# Designing a nanobody against acylphosphatase

The target is an acylphosphatase from Desulfovibrionaceae.

Target sequence: MTKSFHCVVTGKVKGGNFQSWVMDTATNMGLTGWVRYLSDDKAEILLQGEMAQAMRFKRKMRDEAPLPEVQDIEHEIIEHDKSYDGFEMRG

Starting nanobody, numbered sequentially along its chain: QLQLVESGGGLVQPGGSLRLSCEASGSTSPPHLMAWYRQAPGKQRELVAWITLRGITGYADSVKGRFTISRDNAKNTVYLQMNSLRPEDTAIYYCAADESPYSIDFDHWGKGTPVTVSS

The two are predicted to dock like this:
């Protein structure tokens, strides 16, 4: 089990460089995991690494992410069955 | 409004112990995420320990094995048991909370409780 920072972003999340931005930002902060779209208006992000960095990532996403509209960011720290060595965009 | 009040700080010798408390009031339910931060003079505030509603905990590497975070949801209180204290643990300790899963940043902070570890 690996402690992971789990986020669900609601809003207009498709169409931009959002997933690329997430991957680049997370990687630069030493975080691994993945990002995927759940629907046209929801994206899911799972982050592993230093939790202080994951918390900073959430703040950066609110302030800097290339999204047309963000309504909500829901977060939870969870125990996850898998560890990731890098960061992956899932589409 | 959620209010956080820390207590339990003080002066202690190296190797000693202190127990910090953070009481949350002004809310009908326990906060989604509680954390202890600390800030030494001239340094950035750093995350020390955190605990979720479900009891998942984590610690900065510098305190692992010496500090224990816990919570009592009936009393709406979070504790930090600090054992084997060292001079480098000297700081103001702050309690912080995300009241809900939708909190953008730690949106509630206490005023801090000073801890001095010195001979």
């Amino acid at each position: 089990m690996t402690k992971s920072f789990h986020c669900v972003v609601t809003g207009k999340v498709k169409g931009g460089n959002f997933q690329s931005w997430v991957m680049d930002t997370a990687t630069n902060m030493g975080l691994t995991g993945w990002v995927r779209y759940l629907s046209d208006d929801k994206a899911e992000i799972l982050l592993q690494g230093e939790m202080a960095q994951a918390m900073r990532f959430k703040r950066k996403m609110r302030d800097e992410a290339p999204l047309p509209e963000v309504q909500d960011i829901e977060h939870e720290i969870i125990e996850h069955d898998k560890s990731y060595d890098g960061f992956e965009m899932r589409g | 409004q959620l209010q956080l009040v820390e207590s339990g700080g003080g002066l202690v010798q190296p190797g000693g112990s202190l127990r910090l408390s953070c009481e949350a009031s002004g809310s009908t339910s326990p906060p989604h995420l509680m954390a202890w931060y600390r800030q030494a003079p001239g340094k950035q505030r750093e995350l020390v320990a955190w605990i979720t509603l479900r009891g998942i905990t984590g610690y900065a590497d510098s305190v692992k094995g010496r500090f224990t975070i816990s919570r009592d949801n009936a009393k709406n209180t979070v504790y930090l048991q600090m054992n084997s204290l060292r001079p480098e643990d000297t700081a103001i300790y702050y309690c912080a909370a995300d009241e809900s899963p939708y909190s953008i940043d730690f949106d509630h902070w206490g005023k801090g409780t000073p801890v001095t570890v010195s001979s």

Every structure and effect on binding here is a computed estimate, not a measurement.

## The CDR3 and CDR2 loops

Problem: In the binder's CDR3, the backbone of S103 hydrogen-bonds to target K58. After S103D, does the binder attach better?

Solution: No, it is predicted to attach less well. The model cannot place it reliably, so no contacts explain why an acid near a lysine fails to help.

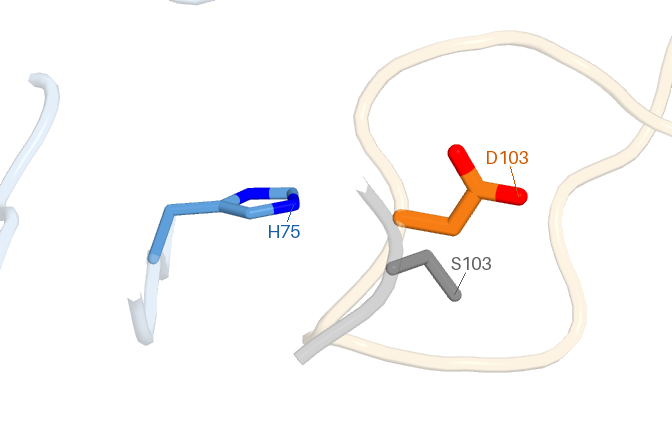
S103D near target H75, with the old side chain gray, the new one orange and target residues blue. The close-ups each come from a single predicted structure, whose polar contacts are dashed; only those that persist from model to model count as bonds in the text.

Problem: Binder I56, in CDR2, rests against target K3, I78 and E79. Is the I56W design a stronger binder than the starting one?

Solution: No, it is predicted to be weaker. Its position is uncertain, but tryptophan may be too bulky for this patch of strands.

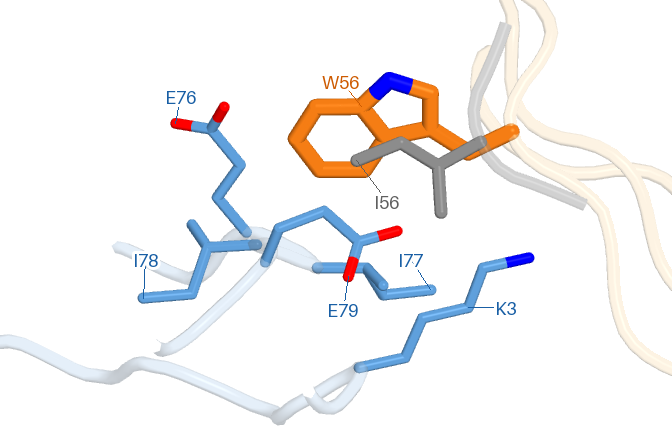
I56W among target K3, E76, I77, I78 and E79.

Problem: Binder I104, in CDR3, lies against target R62, and its backbone hydrogen-bonds to target K58. Does I104Y disrupt association?

Solution: Yes, modelled association is disrupted. No dependable arrangement emerges; perhaps a rigid ring fits poorly beside these long helix side chains.

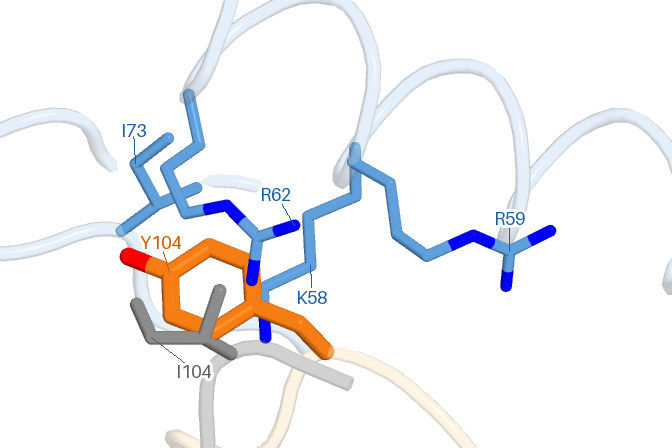
I104Y with target K58, R59, R62 and I73.

Problem: Binder F106, also in CDR3, leans on target M55. What does F106D do to binding?

Solution: It impairs predicted binding and leaves the placement unclear. A charged carboxylate is probably a poor partner for methionine's greasy side chain.

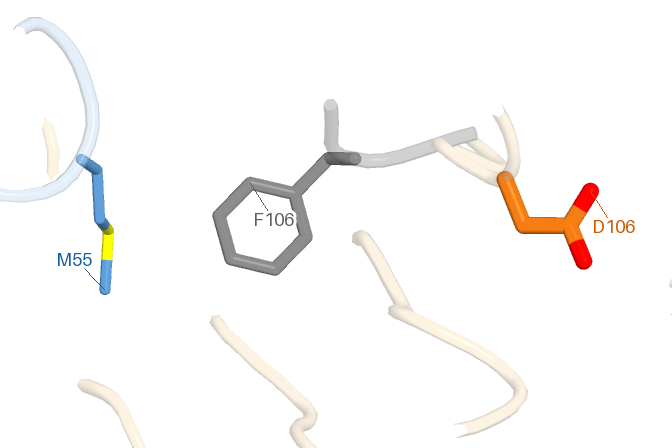
F106D beside target M55, overlaid on the earlier design's pose.

Problem: Binder Y102 touches target D72 and E74, binder I104 meets target K58 and R62, and binder D105 forms a salt bridge with target R59. Does Y102F+I104T+D105T compromise binding?

Solution: Yes, it is expected to, and the complex is poorly defined. Threonine cannot keep the salt bridge, though the loss cannot be pinned on any one replacement.

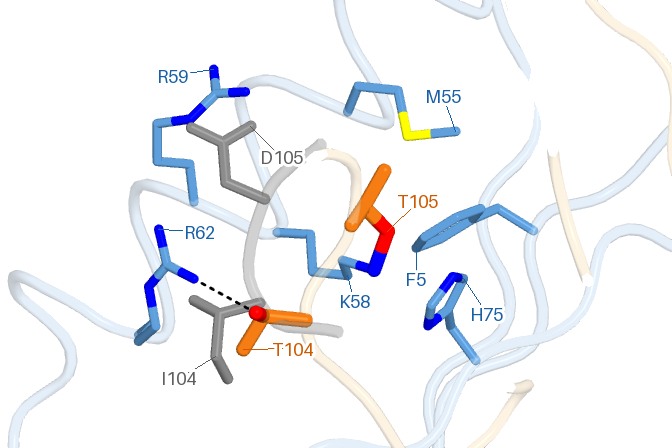
I104T+D105T with target F5, M55, K58, R59, R62 and H75.

Problem: Binder T57, in CDR2, makes a backbone hydrogen bond to target K3. After T57Q, does the binder attach better than the starting design?

Solution: Yes, it is predicted to attach better, and T57Q is carried forward as the best design so far. Q57 only grazes target K3, so the contacts do not explain the gain.

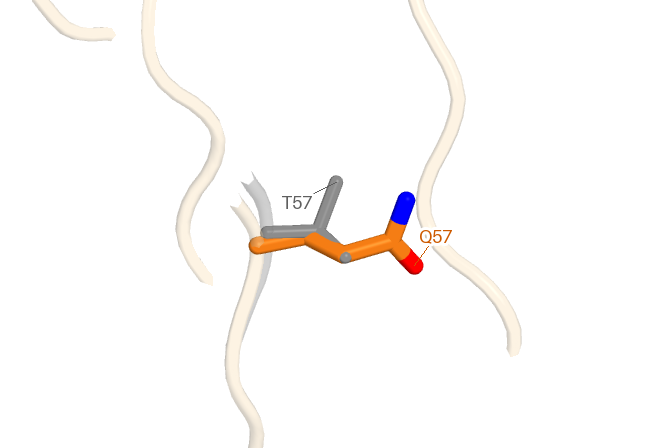
T57Q, with no target residue close enough to draw.

## Around target H75 and the neighbouring helix

Problem: Binder P101, in CDR3, hydrogen-bonds through its backbone to target H75, including a backbone-to-backbone pairing. Is the P101S design a stronger binder than the best design so far?

Solution: No, it is predicted to be far weaker, with no trustworthy placement. Proline restricts the backbone, and with its present neighbours the loop may depend on that stiffness.

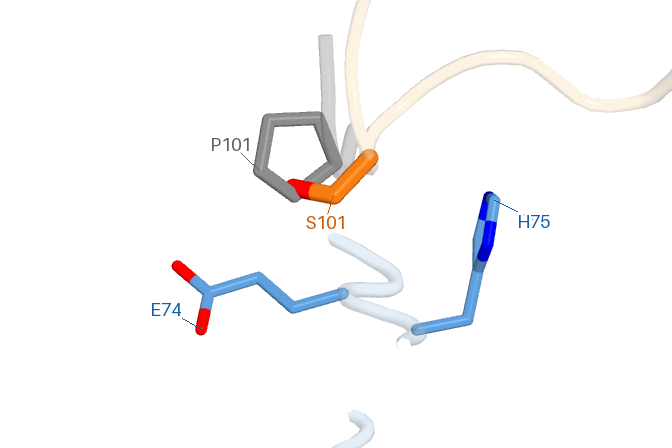
P101S beside target E74 and H75.

Problem: Binder I104 still touches target R62 and offers its backbone to target K58. Does I104F disrupt association?

Solution: Yes, predicted association is severely disrupted, and the new contacts are unknown. Since tyrosine also loses here, the ring seems a likelier culprit than tyrosine's hydroxyl.

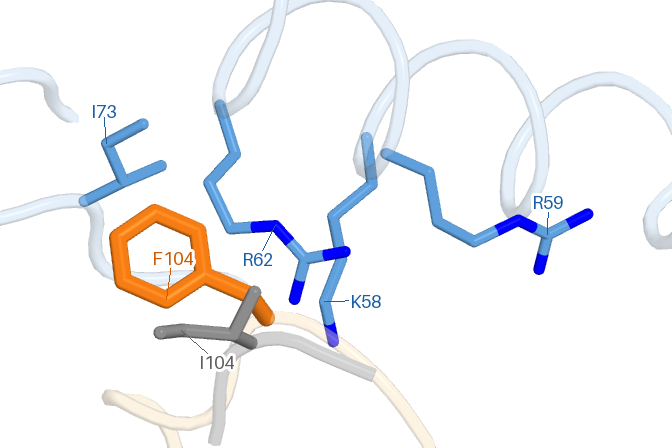
I104F with target K58, R59, R62 and I73.

Problem: Binder H32, in CDR1, meets target H75 and E76. Binder W50, in CDR2, covers target K3, M51 and I77, while binder Y102 touches target D72 and E74. What does H32Y+W50M+Y102I do to binding?

Solution: It greatly impairs computed binding, and the binder finds no settled position. Losing tryptophan's broad face could matter, but this design cannot separate the replacements.

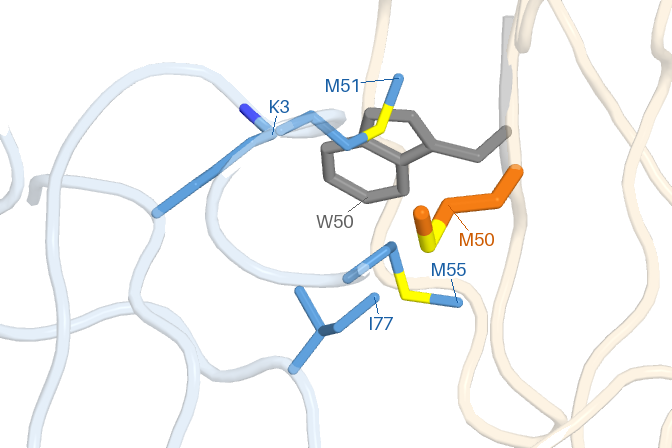
W50M among target K3, M51, M55 and I77.

Problem: Binder H32 hydrogen-bonds to the backbone of target H75 and sits against both H75 and E76. Does H32Y alone compromise binding?

Solution: Yes, heavily in the prediction, so it could by itself account for the previous loss. The geometry is uncertain, but the longer tyrosine probably cannot reproduce histidine's hydrogen bond.

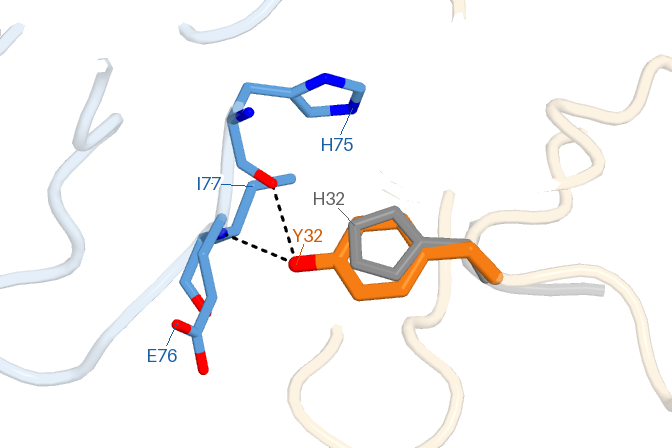
H32Y beside target H75, E76 and I77.

Problem: Binder I56 now lies across target K3, I77, I78 and E79. After I56G, does the binder attach better?

Solution: No, it is expected to attach far less well and cannot be placed reliably. Glycine removes the side chain covering this patch. With tryptophan also losing, a medium-sized hydrophobic residue appears to fit best.

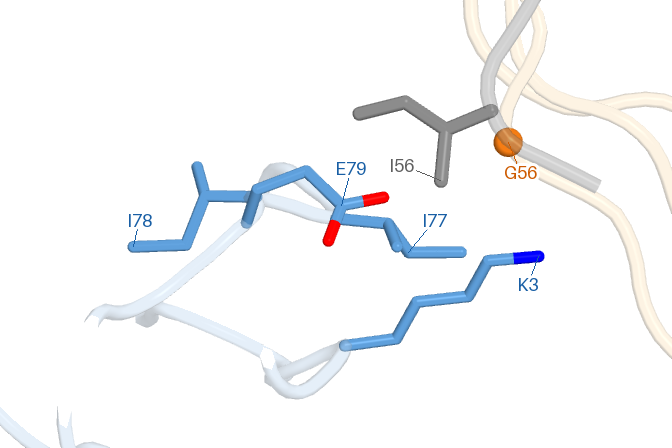
I56G with target K3, I77, I78 and E79.

Problem: Binder F106 still rests on target M55. Is the F106Y design a stronger binder than the best design so far?

Solution: No, it is modelled as far weaker, with an unresolved interface. Tyrosine adds only a hydroxyl, which, taken with the aspartate result, suggests that this spot tolerates polar groups poorly.

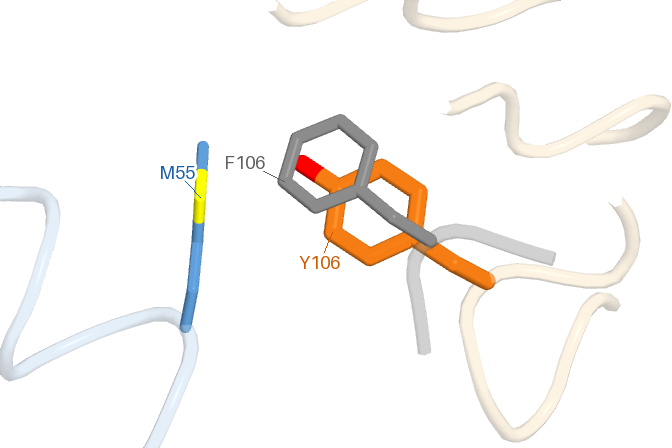
F106Y beside target M55.

Problem: Binder T52, in CDR2, touches target I77. In CDR3, binder S100 brushes target H75 and binder F106 meets target M55. Does T52V+S100R+F106Y disrupt association?

Solution: Yes, predicted association is badly disrupted, and no clear complex emerges. F106Y causes a large loss alone, so we learn only that its companions fail to rescue it.

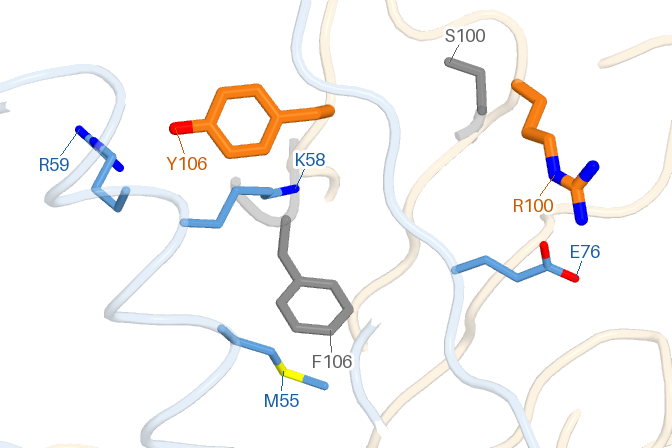
S100R+F106Y overlaid on the earlier design's pose, with target M55, K58, R59 and E76.

## The charged surface facing CDR3

Problem: Binder Q57 skims target K3. In CDR3, binder D98 touches and hydrogen-bonds to target H75, and binder Y102 lies against target D72 and E74. What does Q57P+D98M+Y102R do to binding?

Solution: It enhances predicted binding, and all three replacements are kept. P57 restores a backbone hydrogen bond to target K3, and M98 trades target H75 for hydrophobic contact with M55. R102 still touches both target acids and adds a salt bridge to D72. Elsewhere, binder I104 gains contact with target R59 and I73, while binder I56 loses target I77. Charge pairing and hydrophobic contact plausibly help, but no replacement earns the credit alone.

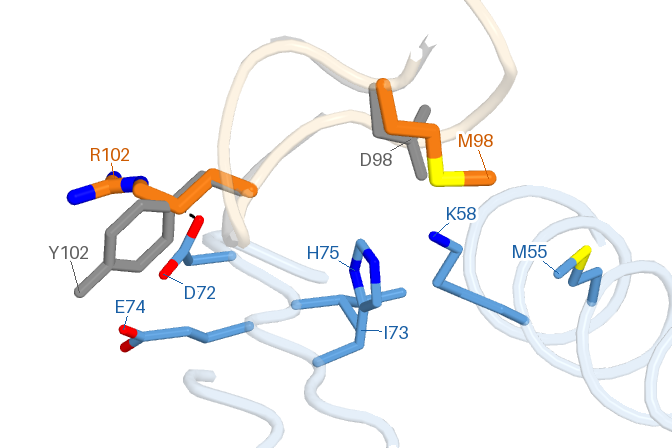
D98M+Y102R with target M55, K58, D72, I73, E74 and H75.

Problem: Binder I104 now nestles among target R59, R62 and I73, with a backbone hydrogen bond to K58. Does I104H compromise binding relative to the best design so far?

Solution: Yes, it compromises modelled binding. H104 still touches target R62 and I73, but its backbone bond shifts to R59, and the backbone of binder P101 picks up target K58. Like the other rings tried here, histidine probably fits less snugly than branched isoleucine.

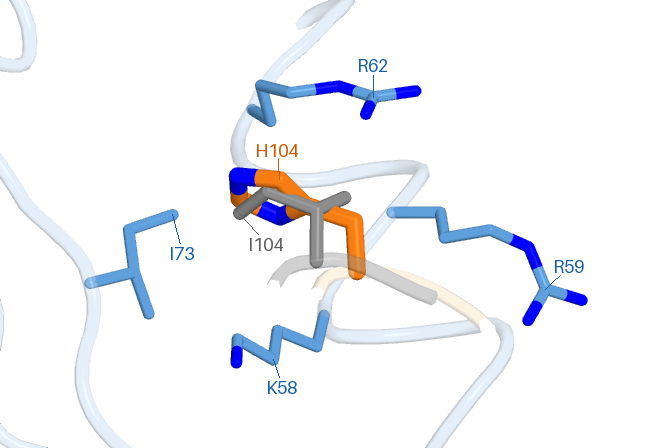
I104H among target K58, R59, R62 and I73.

Problem: Binder D105 lies against target R59 and forms a salt bridge with it. After D105Y, does the binder attach better?

Solution: No, it is predicted to attach far less well. Y105 still touches target R59, but the charge pair is gone, which is the likely main cost. Binder I104 also loses target I73, although binder P101 gains a backbone hydrogen bond to target K58.

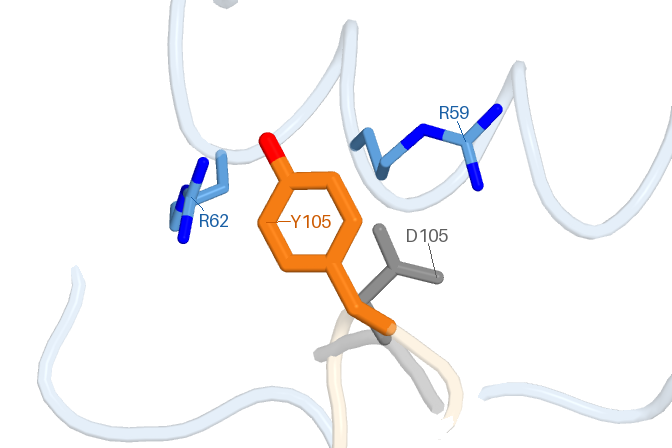
D105Y beside target R59 and R62.

Problem: Binder P57 bonds through its backbone to target K3, binder D105 pairs with target R59, and binder F106 covers target M55. Is the P57D+D105Y+F106G design a stronger binder than the best design so far?

Solution: No, it is computed to be far weaker. D57 keeps the backbone bond, Y105 holds target R59 only by a backbone hydrogen bond, and G106 makes no lasting contact. Binder I56 loses target K3 and E79 but gains I77, while binder L33 reaches target M55. D105Y alone could explain the loss, and removing the phenyl ring may add to it.

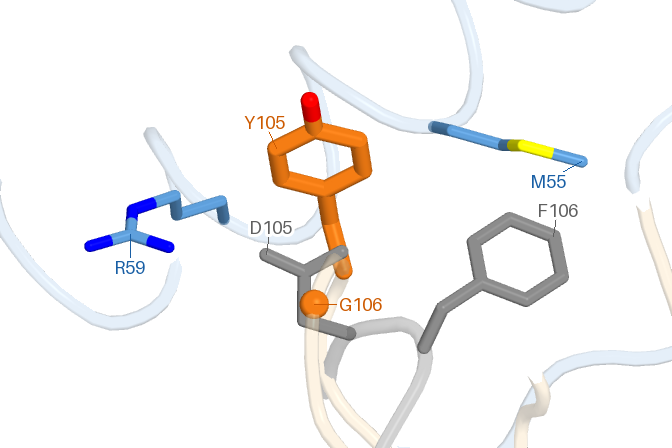
D105Y+F106G with target M55 and R59.

Problem: Binder P101 still bonds through its backbone to target H75, now in a loop carrying M98 and R102. Does P101S disrupt association here?

Solution: No, predicted association is promoted, and the replacement is kept. S101 preserves the backbone bonds to target H75 and adds a hydrogen bond to E74. The same replacement loses heavily before Q57P+D98M+Y102R, so its effect depends on that background. Perhaps the better-anchored loop no longer needs proline's stiffness and can use serine's hydroxyl.

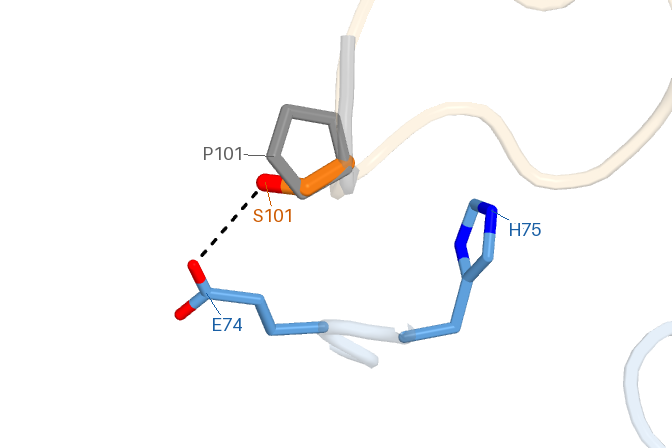
P101S next to target E74 and H75.

## What this target wants from a binder

The best design overall carries T57P+D98M+P101S+Y102R. Its predicted binding is far better than the starting design's, though its modelled interface is only moderately certain.

Final sequence: QLQLVESGGGLVQPGGSLRLSCEASGSTSPPHLMAWYRQAPGKQRELVAWITLRGIPGYADSVKGRFTISRDNAKNTVYLQMNSLRPEDTAIYYCAAMESSRSIDFDHWGKGTPVTVSS

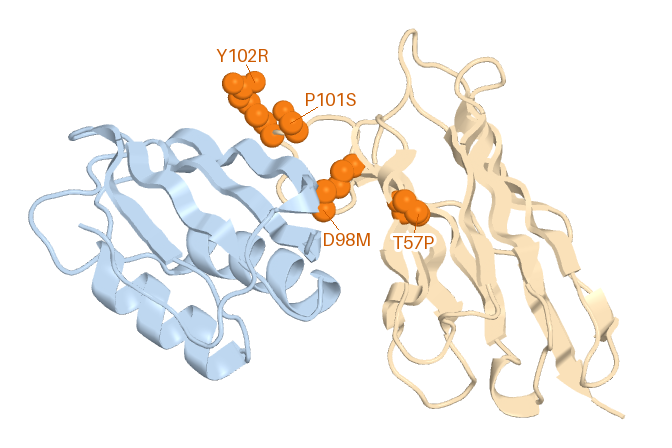
The whole final complex, with the target pale blue, the binder pale orange and side chains that differ from the start as orange spheres.

Along the target strand from D72 to H75, the predictions favor polar partners: histidine at binder position 32, backbone pairing at 101, and arginine at 102, which finally forms salt bridges with both D72 and E74. Serine at 101 is favored only alongside binder P57, M98 and R102, whose support is collective.

On the target helix, they favor hydrophobic cover for M55 from binder F106 and probably M98, branched isoleucine at 104, and an acid at 105 facing target R59.

Near target K3 and I77 to E79, they favor medium-sized, hydrophobic I56 on the binder. Binder W50 and the salt bridge from binder R54 to target E76 persist here, though neither is tested alone.

The predictions argue against giving the binder tyrosine at 32, glycine or tryptophan at 56, aspartate at 103, rings at 104, an uncharged residue at 105, or polar groups at 106.